The chemical problem at this site was to cover exposed leucines while satisfying the charged and polar groups around them. The target was the DNA-binding protein KGY66_03395 of a Thermoplasmatota archaeon, or possibly one domain of it. Its site combined helices bearing lysines and an arginine with a glycine-rich loop that offered backbone hydrogen bonds.

Target sequence: MADEDELEELKKKKMQELKEKQGSEEVQEEAKQQMEAQKKAMLRKVMTPDARERLGRVRMARPQLAEQIESQIIALAQRGGTEGKIDDETLKKLLKKLSGQKKEINIKRR

Starting nanobody sequence: DVQLQESGGGLVQAGGSLRLSCAASGSISDFLFVGWWRQAPGKEREFVARIIVEASTYLADSVKGRFTISIDSAENTLALQMNRLKPEDTAVYYCFAYRGAEYWGQGTQVTVSS

Predicted complex (target, then binder):
Amino acid sequence: MADEDELEELKKKKMQELKEKQGSEEVQEEAKQQMEAQKKAMLRKVMTPDARERLGRVRMARPQLAEQIESQIIALAQRGGTEGKIDDETLKKLLKKLSGQKKEINIKRR
Amino acid sequence: DVQLQESGGGLVQAGGSLRLSCAASGSISDFLFVGWWRQAPGKEREFVARIIVEASTYLADSVKGRFTISIDSAENTLALQMNRLKPEDTAVYYCFAYRGAEYWGQGTQVTVSS
């Protein structure tokens, strides 16, 4: 008798907690999607299609390197003076320089 | 910490030329971006030219065809060759370098008289 009323109260409380968690997660996910869309728009403004394709491949294989290079390119874009886009050859050189900066010359891949 | 020092500024008549140099305390080849910006009295600092990873050069539209940016590896300097100067080019010119952080020189004055 009282057990059914207590169960109903517990269900209502649990449903409200789930709704609050779902709402917070939805807001966080939407903010993340907005940030990624803004990043993609900035990269399209300052990079050629071939360079963006290479960056996409880097993101698949080495996501932390991709984030590192993206932040450097975005820093350049935010300074203004975006005449001319970063092409694929320039991106390759940026990637080589960044992938080597954390390692000393005497630490080599075999 | 990187230190940048500009030289080569001065007074020149319109139509003349100047060559600015920027010496760096570290190797210029270690930077991702290097370049020149300028600021005229009462105006915001504006982009002039840059080099990305010693390869791609970029010039502001207002200076294309008149200015050339280059790196002298033997001297470890960044240069800005300025030809056919106009009074509108009068400004303080700043050397700029980027490697995870921004580094600016103290600036050198360029004055172009009519």

Numbering was sequential along each chain and followed no antibody scheme. All structures and effects on binding were computed, and nothing was measured in a laboratory.

Initially, the binder's CDR1 and CDR2 loops covered target L76 and L94, CDR2 also reached the target's G81–I86 loop segment, and CDR3 met target Q72, A75 and R79. Each step mutated the best design so far and was compared with it.

The first step, I52V/F96S, left predicted binding about level and was not kept. In CDR2, the shorter valine still touched target T90 and L94 but no longer reached I86. In CDR3, serine replaced ring packing against target R79 with a hydrogen bond. The two mutations may each have been mild, or may have offset one another.

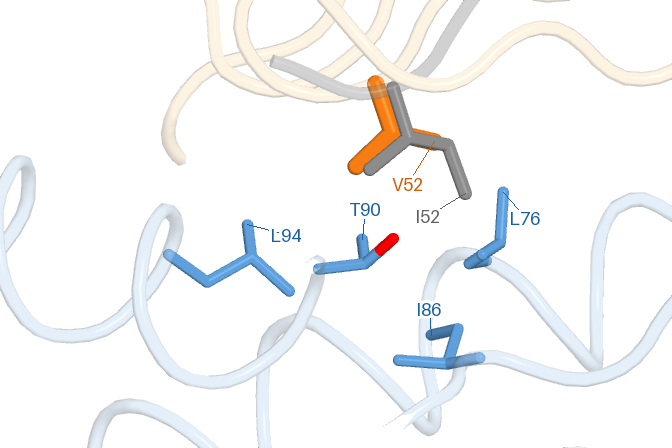
Binder mutation I52V beside target L76, I86, T90 and L94, with the old side chain gray, the new one orange and target residues blue. Only one of the repeated predictions is pictured each time, with dashes for its possible hydrogen bonds; a bond that most other predictions lack is treated as absent in the text.

What V53R/Y98F did was sharply reduce predicted binding, leaving no reliable model of the complex. Binder V53 had lain against target K93, L94 and K97, where arginine would bring bulk and like charge. Phenylalanine lacked the hydroxyl of Y98, which had hydrogen-bonded to target Q72. Either mutation could have been responsible.

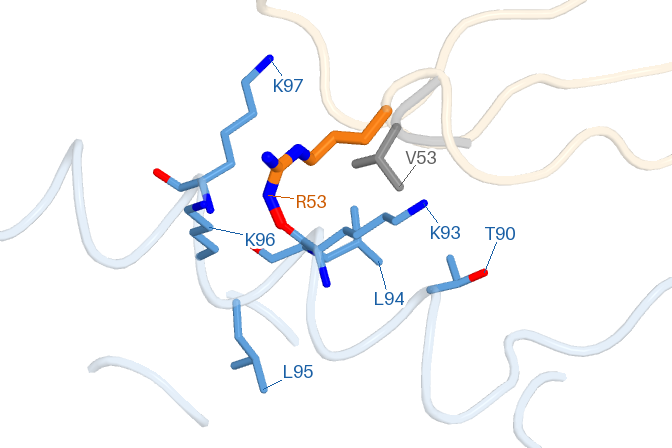
Mutation V53R near target K93, L94 and K97.

Variant I52T was classed as strongly affinity-lowering in the prediction and could not be placed with confidence. Threonine resembles the valine tolerated earlier, with a hydroxyl in place of a methyl. The patch formed by target I86, T90 and L94 therefore seemed to require a nonpolar partner.

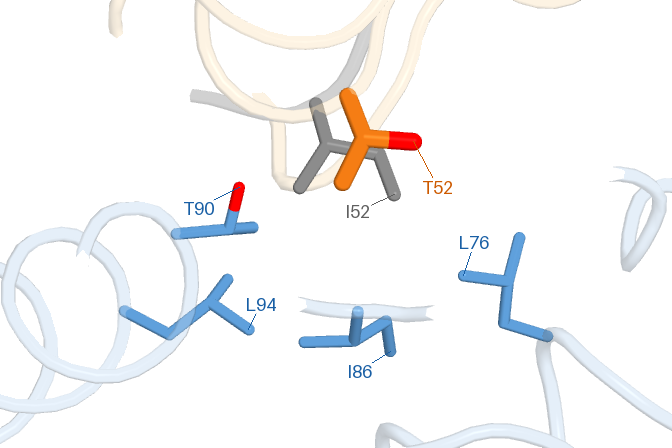
Mutation I52T among target L76, I86, T90 and L94.

For R50L/S56Y/E102Y, predicted binding moved steeply downward, and the binding mode was uncertain. The mutations altered the residues that had hydrogen-bonded to the target's G81 backbone and T90, and removed the salt bridge to target R79. Their separate costs could not be resolved.

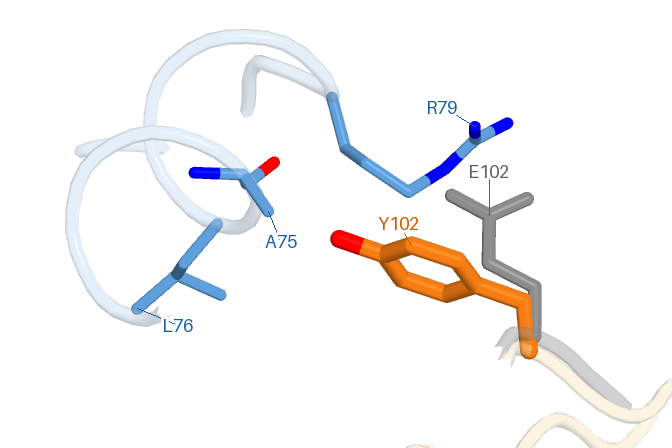
Mutation E102Y, laid onto the earlier design's pose, near target A75, L76 and R79.

The effect of S56D was to reduce predicted binding. Aspartate kept the hydrogen bond to target T90 and added a salt bridge to K93, but binder L32 lost touch with target L94, and binder A55 with K93. An exposed ion pair may not have repaid the lost packing and the cost of desolvating a carboxylate.

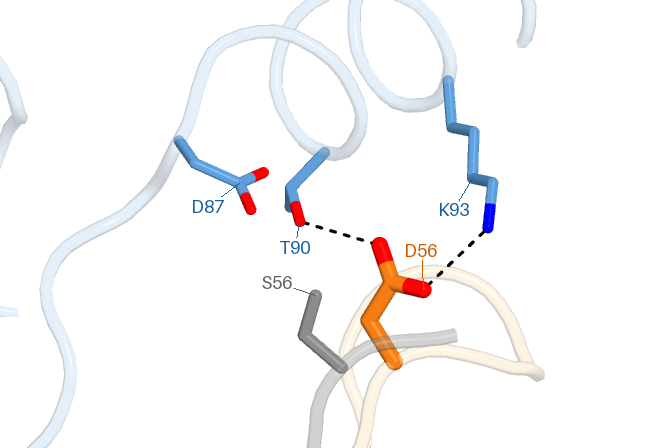
Mutation S56D beside target D87, T90 and K93.

Variant S29Q/Y98N/E102Y was predicted to be affinity-lowering. Binder position 29 kept its backbone hydrogen bond to target K97. N98 still bonded to target Q72 but lacked the ring's packing against Q72 and A75, while Y102 traded the R79 salt bridge for nonpolar contact. Binder V53 and S56 also lost contacts, suggesting a wider shift.

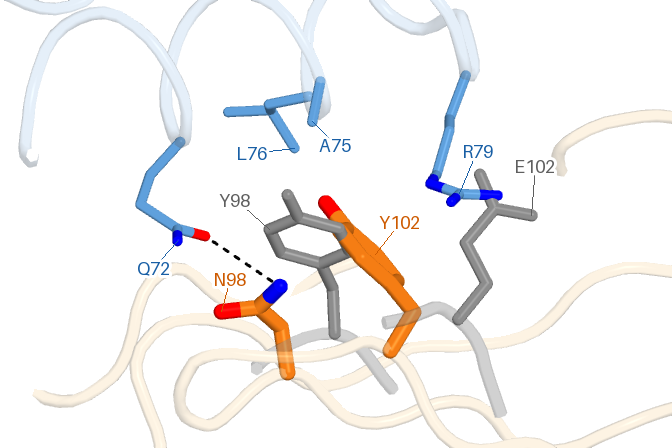
Mutations E102Y and Y98N near target Q72, A75, L76 and R79.

With F33I/Y98H/R99F, the predicted direction was downward. In CDR1, isoleucine retained target L76 but not Q72, and in CDR3 phenylalanine reached target I105. Histidine, like asparagine before it, preserved the hydrogen bond to target Q72 without the packing, hinting that this bond was only part of what Y98 supplied.

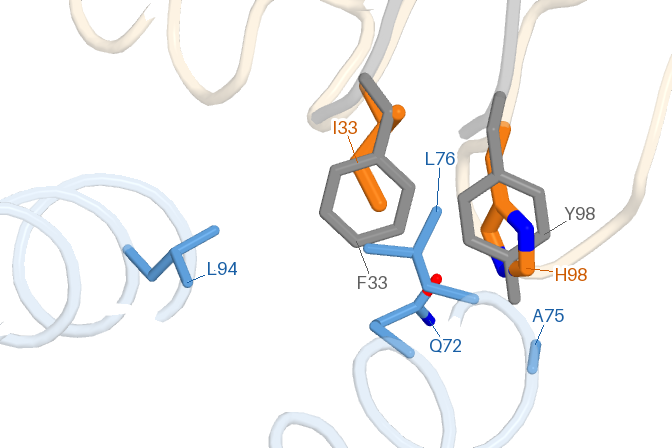
Mutations Y98H and F33I near target Q72, A75 and L76.

What L32M/Y58R/F96H did was weaken modelled binding. Methionine lost leucine's contacts with target K97 and L98, and histidine only grazed target R79. In CDR2, arginine lay against target E83 and G84, forming no salt bridge and giving up tyrosine's bond to the K85 backbone. No single loss could be blamed.

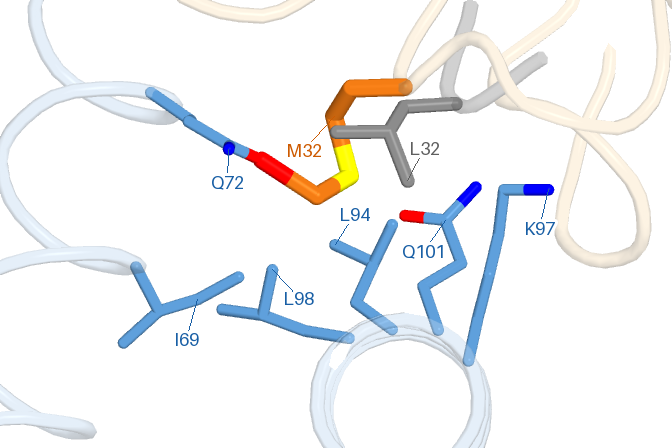
Mutation L32M near target Q72, L94, K97 and L98.

Variant V53A was predicted to be affinity-enhancing and became the best design so far. Alanine retained target K93 and L94 but released K97, which formed a salt bridge with binder E54. Binder I52 gained target L76, and framework W37 bonded to the target's R79 backbone, although binder R50 and F96 lost some packing. The smaller side chain probably allowed CDR2 to settle more favorably.

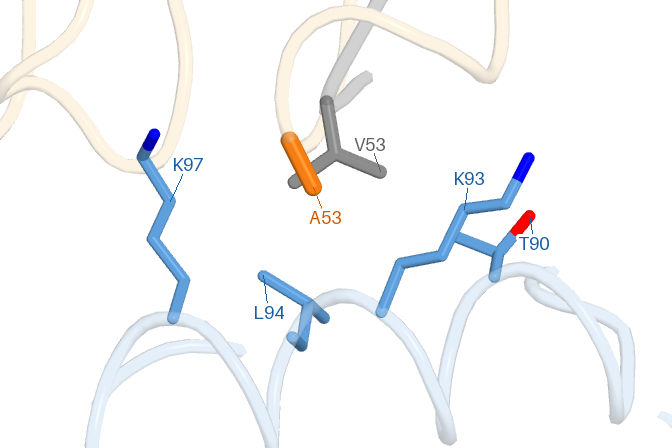
Mutation V53A beside target K93, L94 and K97.

For F33Y/Y58N/E102D, computed binding fell. Y33 added a hydrogen bond to the target's Q72 backbone, and D102 maintained the salt bridge to target R79. However, N58 touched target G81 instead of E83 and G84, and binder W37 lost its hold on R79. These losses may have outweighed the new bond.

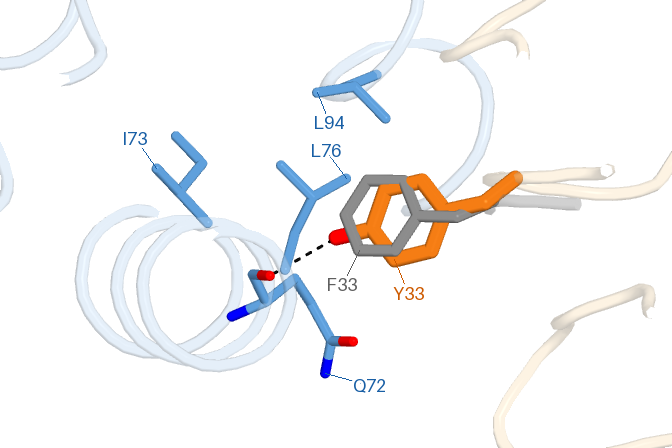
Mutation F33Y near target Q72, I73 and L76.

Y58D alone reduced predicted binding. Aspartate hydrogen-bonded to the target's G84 backbone but gave up the ring's packing against E83 and G84, and binder W37 lost its backbone bond to target R79. Glycine leaves the main chain exposed, which plausibly suited a flat aromatic partner.

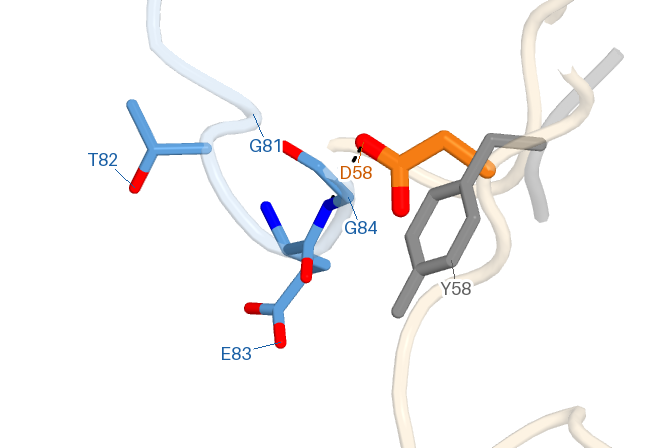
Mutation Y58D beside target G81, E83 and G84.

Variant A55I/R99F was classed as affinity-enhancing in the model and was carried forward. Isoleucine extended alanine's contact with target K93 to E89 and T90. Phenylalanine rested against target L98 and Q101, whereas arginine had only brushed Q101. The added nonpolar contact apparently outweighed the hydrogen bonds lost by binder W37 and S56, though neither mutation was tested alone.

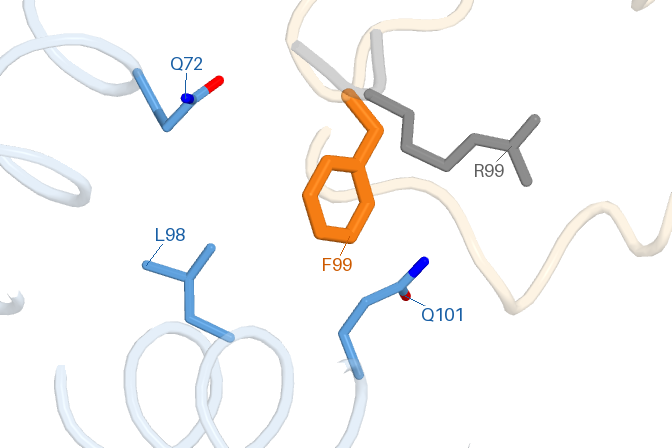
Mutation R99F near target Q72, L98 and Q101.

With S56N, predicted binding moved upward, and the mutation was kept. Serine had by then been merely touching target T90, whereas asparagine hydrogen-bonded to both T90 and the K85 backbone. Unlike the aspartate tried earlier, an amide is neutral and can both donate and accept hydrogen bonds, which probably suited this junction of loop and helix.

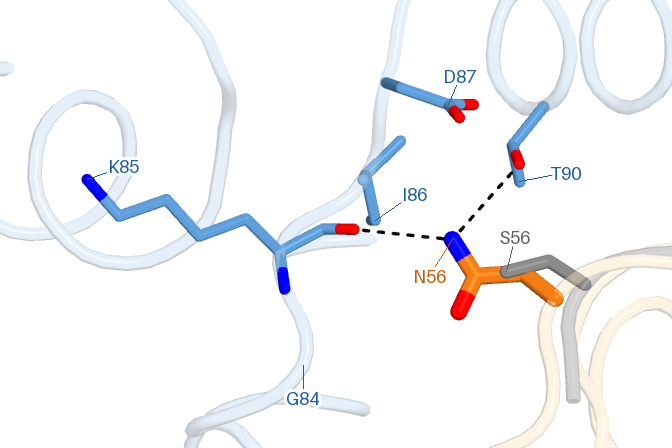
Mutation S56N beside target K85, I86, D87 and T90.

What L32S/Y58F did was leave predicted binding roughly as it was, so it was not adopted. Serine exchanged packing against target Q72, L94 and K97 for a hydrogen bond to Q72. Phenylalanine lost tyrosine's bond to target E83 but still covered E83 and G84, consistent with the ring mattering more than its hydroxyl.

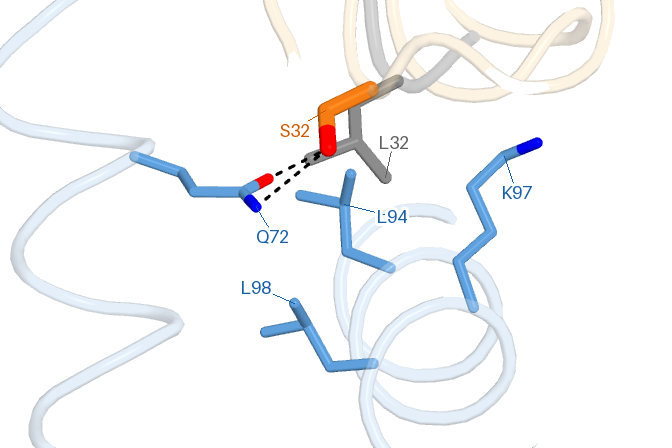
Mutation L32S near target Q72, L94 and K97.

Variant E54Y/F99Y/G100D was predicted to be strongly affinity-lowering and yielded no dependable binding mode. It removed the salt bridges from binder E54 to target K93 and K97 and added a hydroxyl to the ring beside target L98. It also replaced a CDR3 glycine whose backbone had bonded to target Q72. These effects were not separable.

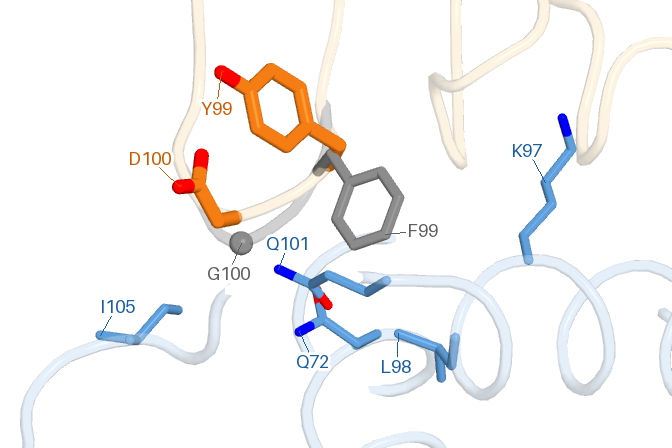
Mutations F99Y and G100D, laid onto the earlier design's pose, near target Q72, L98 and Q101.

For Y58D, now in the updated background, the predicted direction was again downward. Aspartate bonded to the target's G84 backbone as before, but forfeited tyrosine's packing and its hydrogen bond to E83. It also placed a negative charge close to that glutamate, a likely additional penalty.

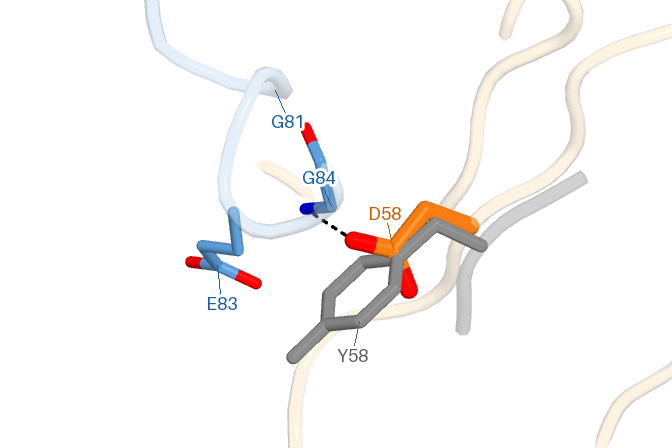
Mutation Y58D near target G81, E83 and G84.

The effect of F33M/F99Y/E102D was to boost predicted binding, making this the best design so far. Methionine kept target L76, aspartate kept the R79 salt bridge, and tyrosine left target L98 to contact and hydrogen-bond with Q101. Binder I52, Y58 and Y98 gained packing against target L76, G81 and R79, respectively. Credit could not be assigned, but F99Y and E102D, both seen in weaker variants, were evidently acceptable here.

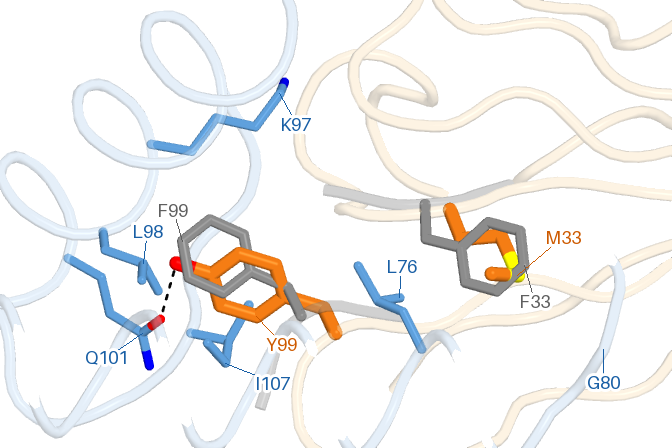
Mutations F99Y and F33M near target L76, L98 and Q101.

Variant N56Y/G100D/D102E was classed as strongly affinity-lowering in the prediction. Tyrosine retained the bond to the target's K85 backbone but not to T90, and binder R50 lost its bond to the G84 backbone. E102 still paired with target R79, while D100 found no stable partner. These modest changes did not fully explain so large a drop, although Y56 and D100 had each appeared in another much weaker variant.

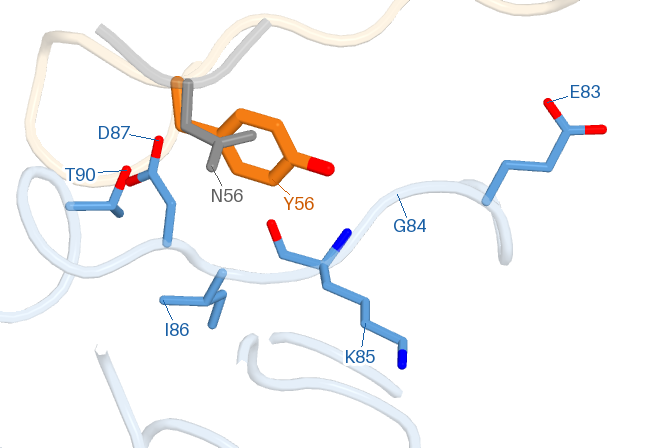
Mutation N56Y near target G84, K85, D87 and T90.

The best design overall carried F33M/V53A/A55I/S56N/R99Y/E102D. It had a confidently modelled interface and was predicted to bind far better than the starting nanobody.

Final sequence: DVQLQESGGGLVQAGGSLRLSCAASGSISDFLMVGWWRQAPGKEREFVARIIAEINTYLADSVKGRFTISIDSAENTLALQMNRLKPEDTAVYYCFAYYGADYWGQGTQVTVSS

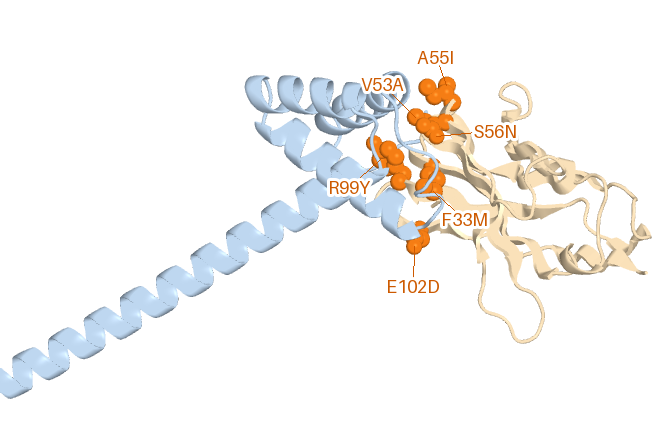
The final complex, with the target pale blue, the binder pale orange and side chains that differ from the start shown as orange spheres.

Taken together, the predictions favored a nonpolar center with well-matched polar groups around it. CDR2 carried much of the interface, with a hydrophobic residue at binder position 52 against target L76, I86, T90 and L94, and a small one at 53. A neutral amide at 56 bridged target K85 and T90, and an aromatic ring at 58 covered E83 and G84.

Support was less direct for binder R50 against the target's loop backbone, E54 between target K93 and K97, and I55 along the same helix. The same held for a hydrophobic residue at binder position 33 over target L76, tyrosines at 98 and 99 facing target Q72 and Q101, and a carboxylate at 102 paired with target R79.

The predictions argued most clearly against threonine at binder position 52 and aspartate at 56 or 58. Arginine at 53, tyrosine at 56 and aspartate at 100 were also suspect, though tested only in combination. A new hydrogen bond or salt bridge was generally not favored when it came at the expense of existing packing.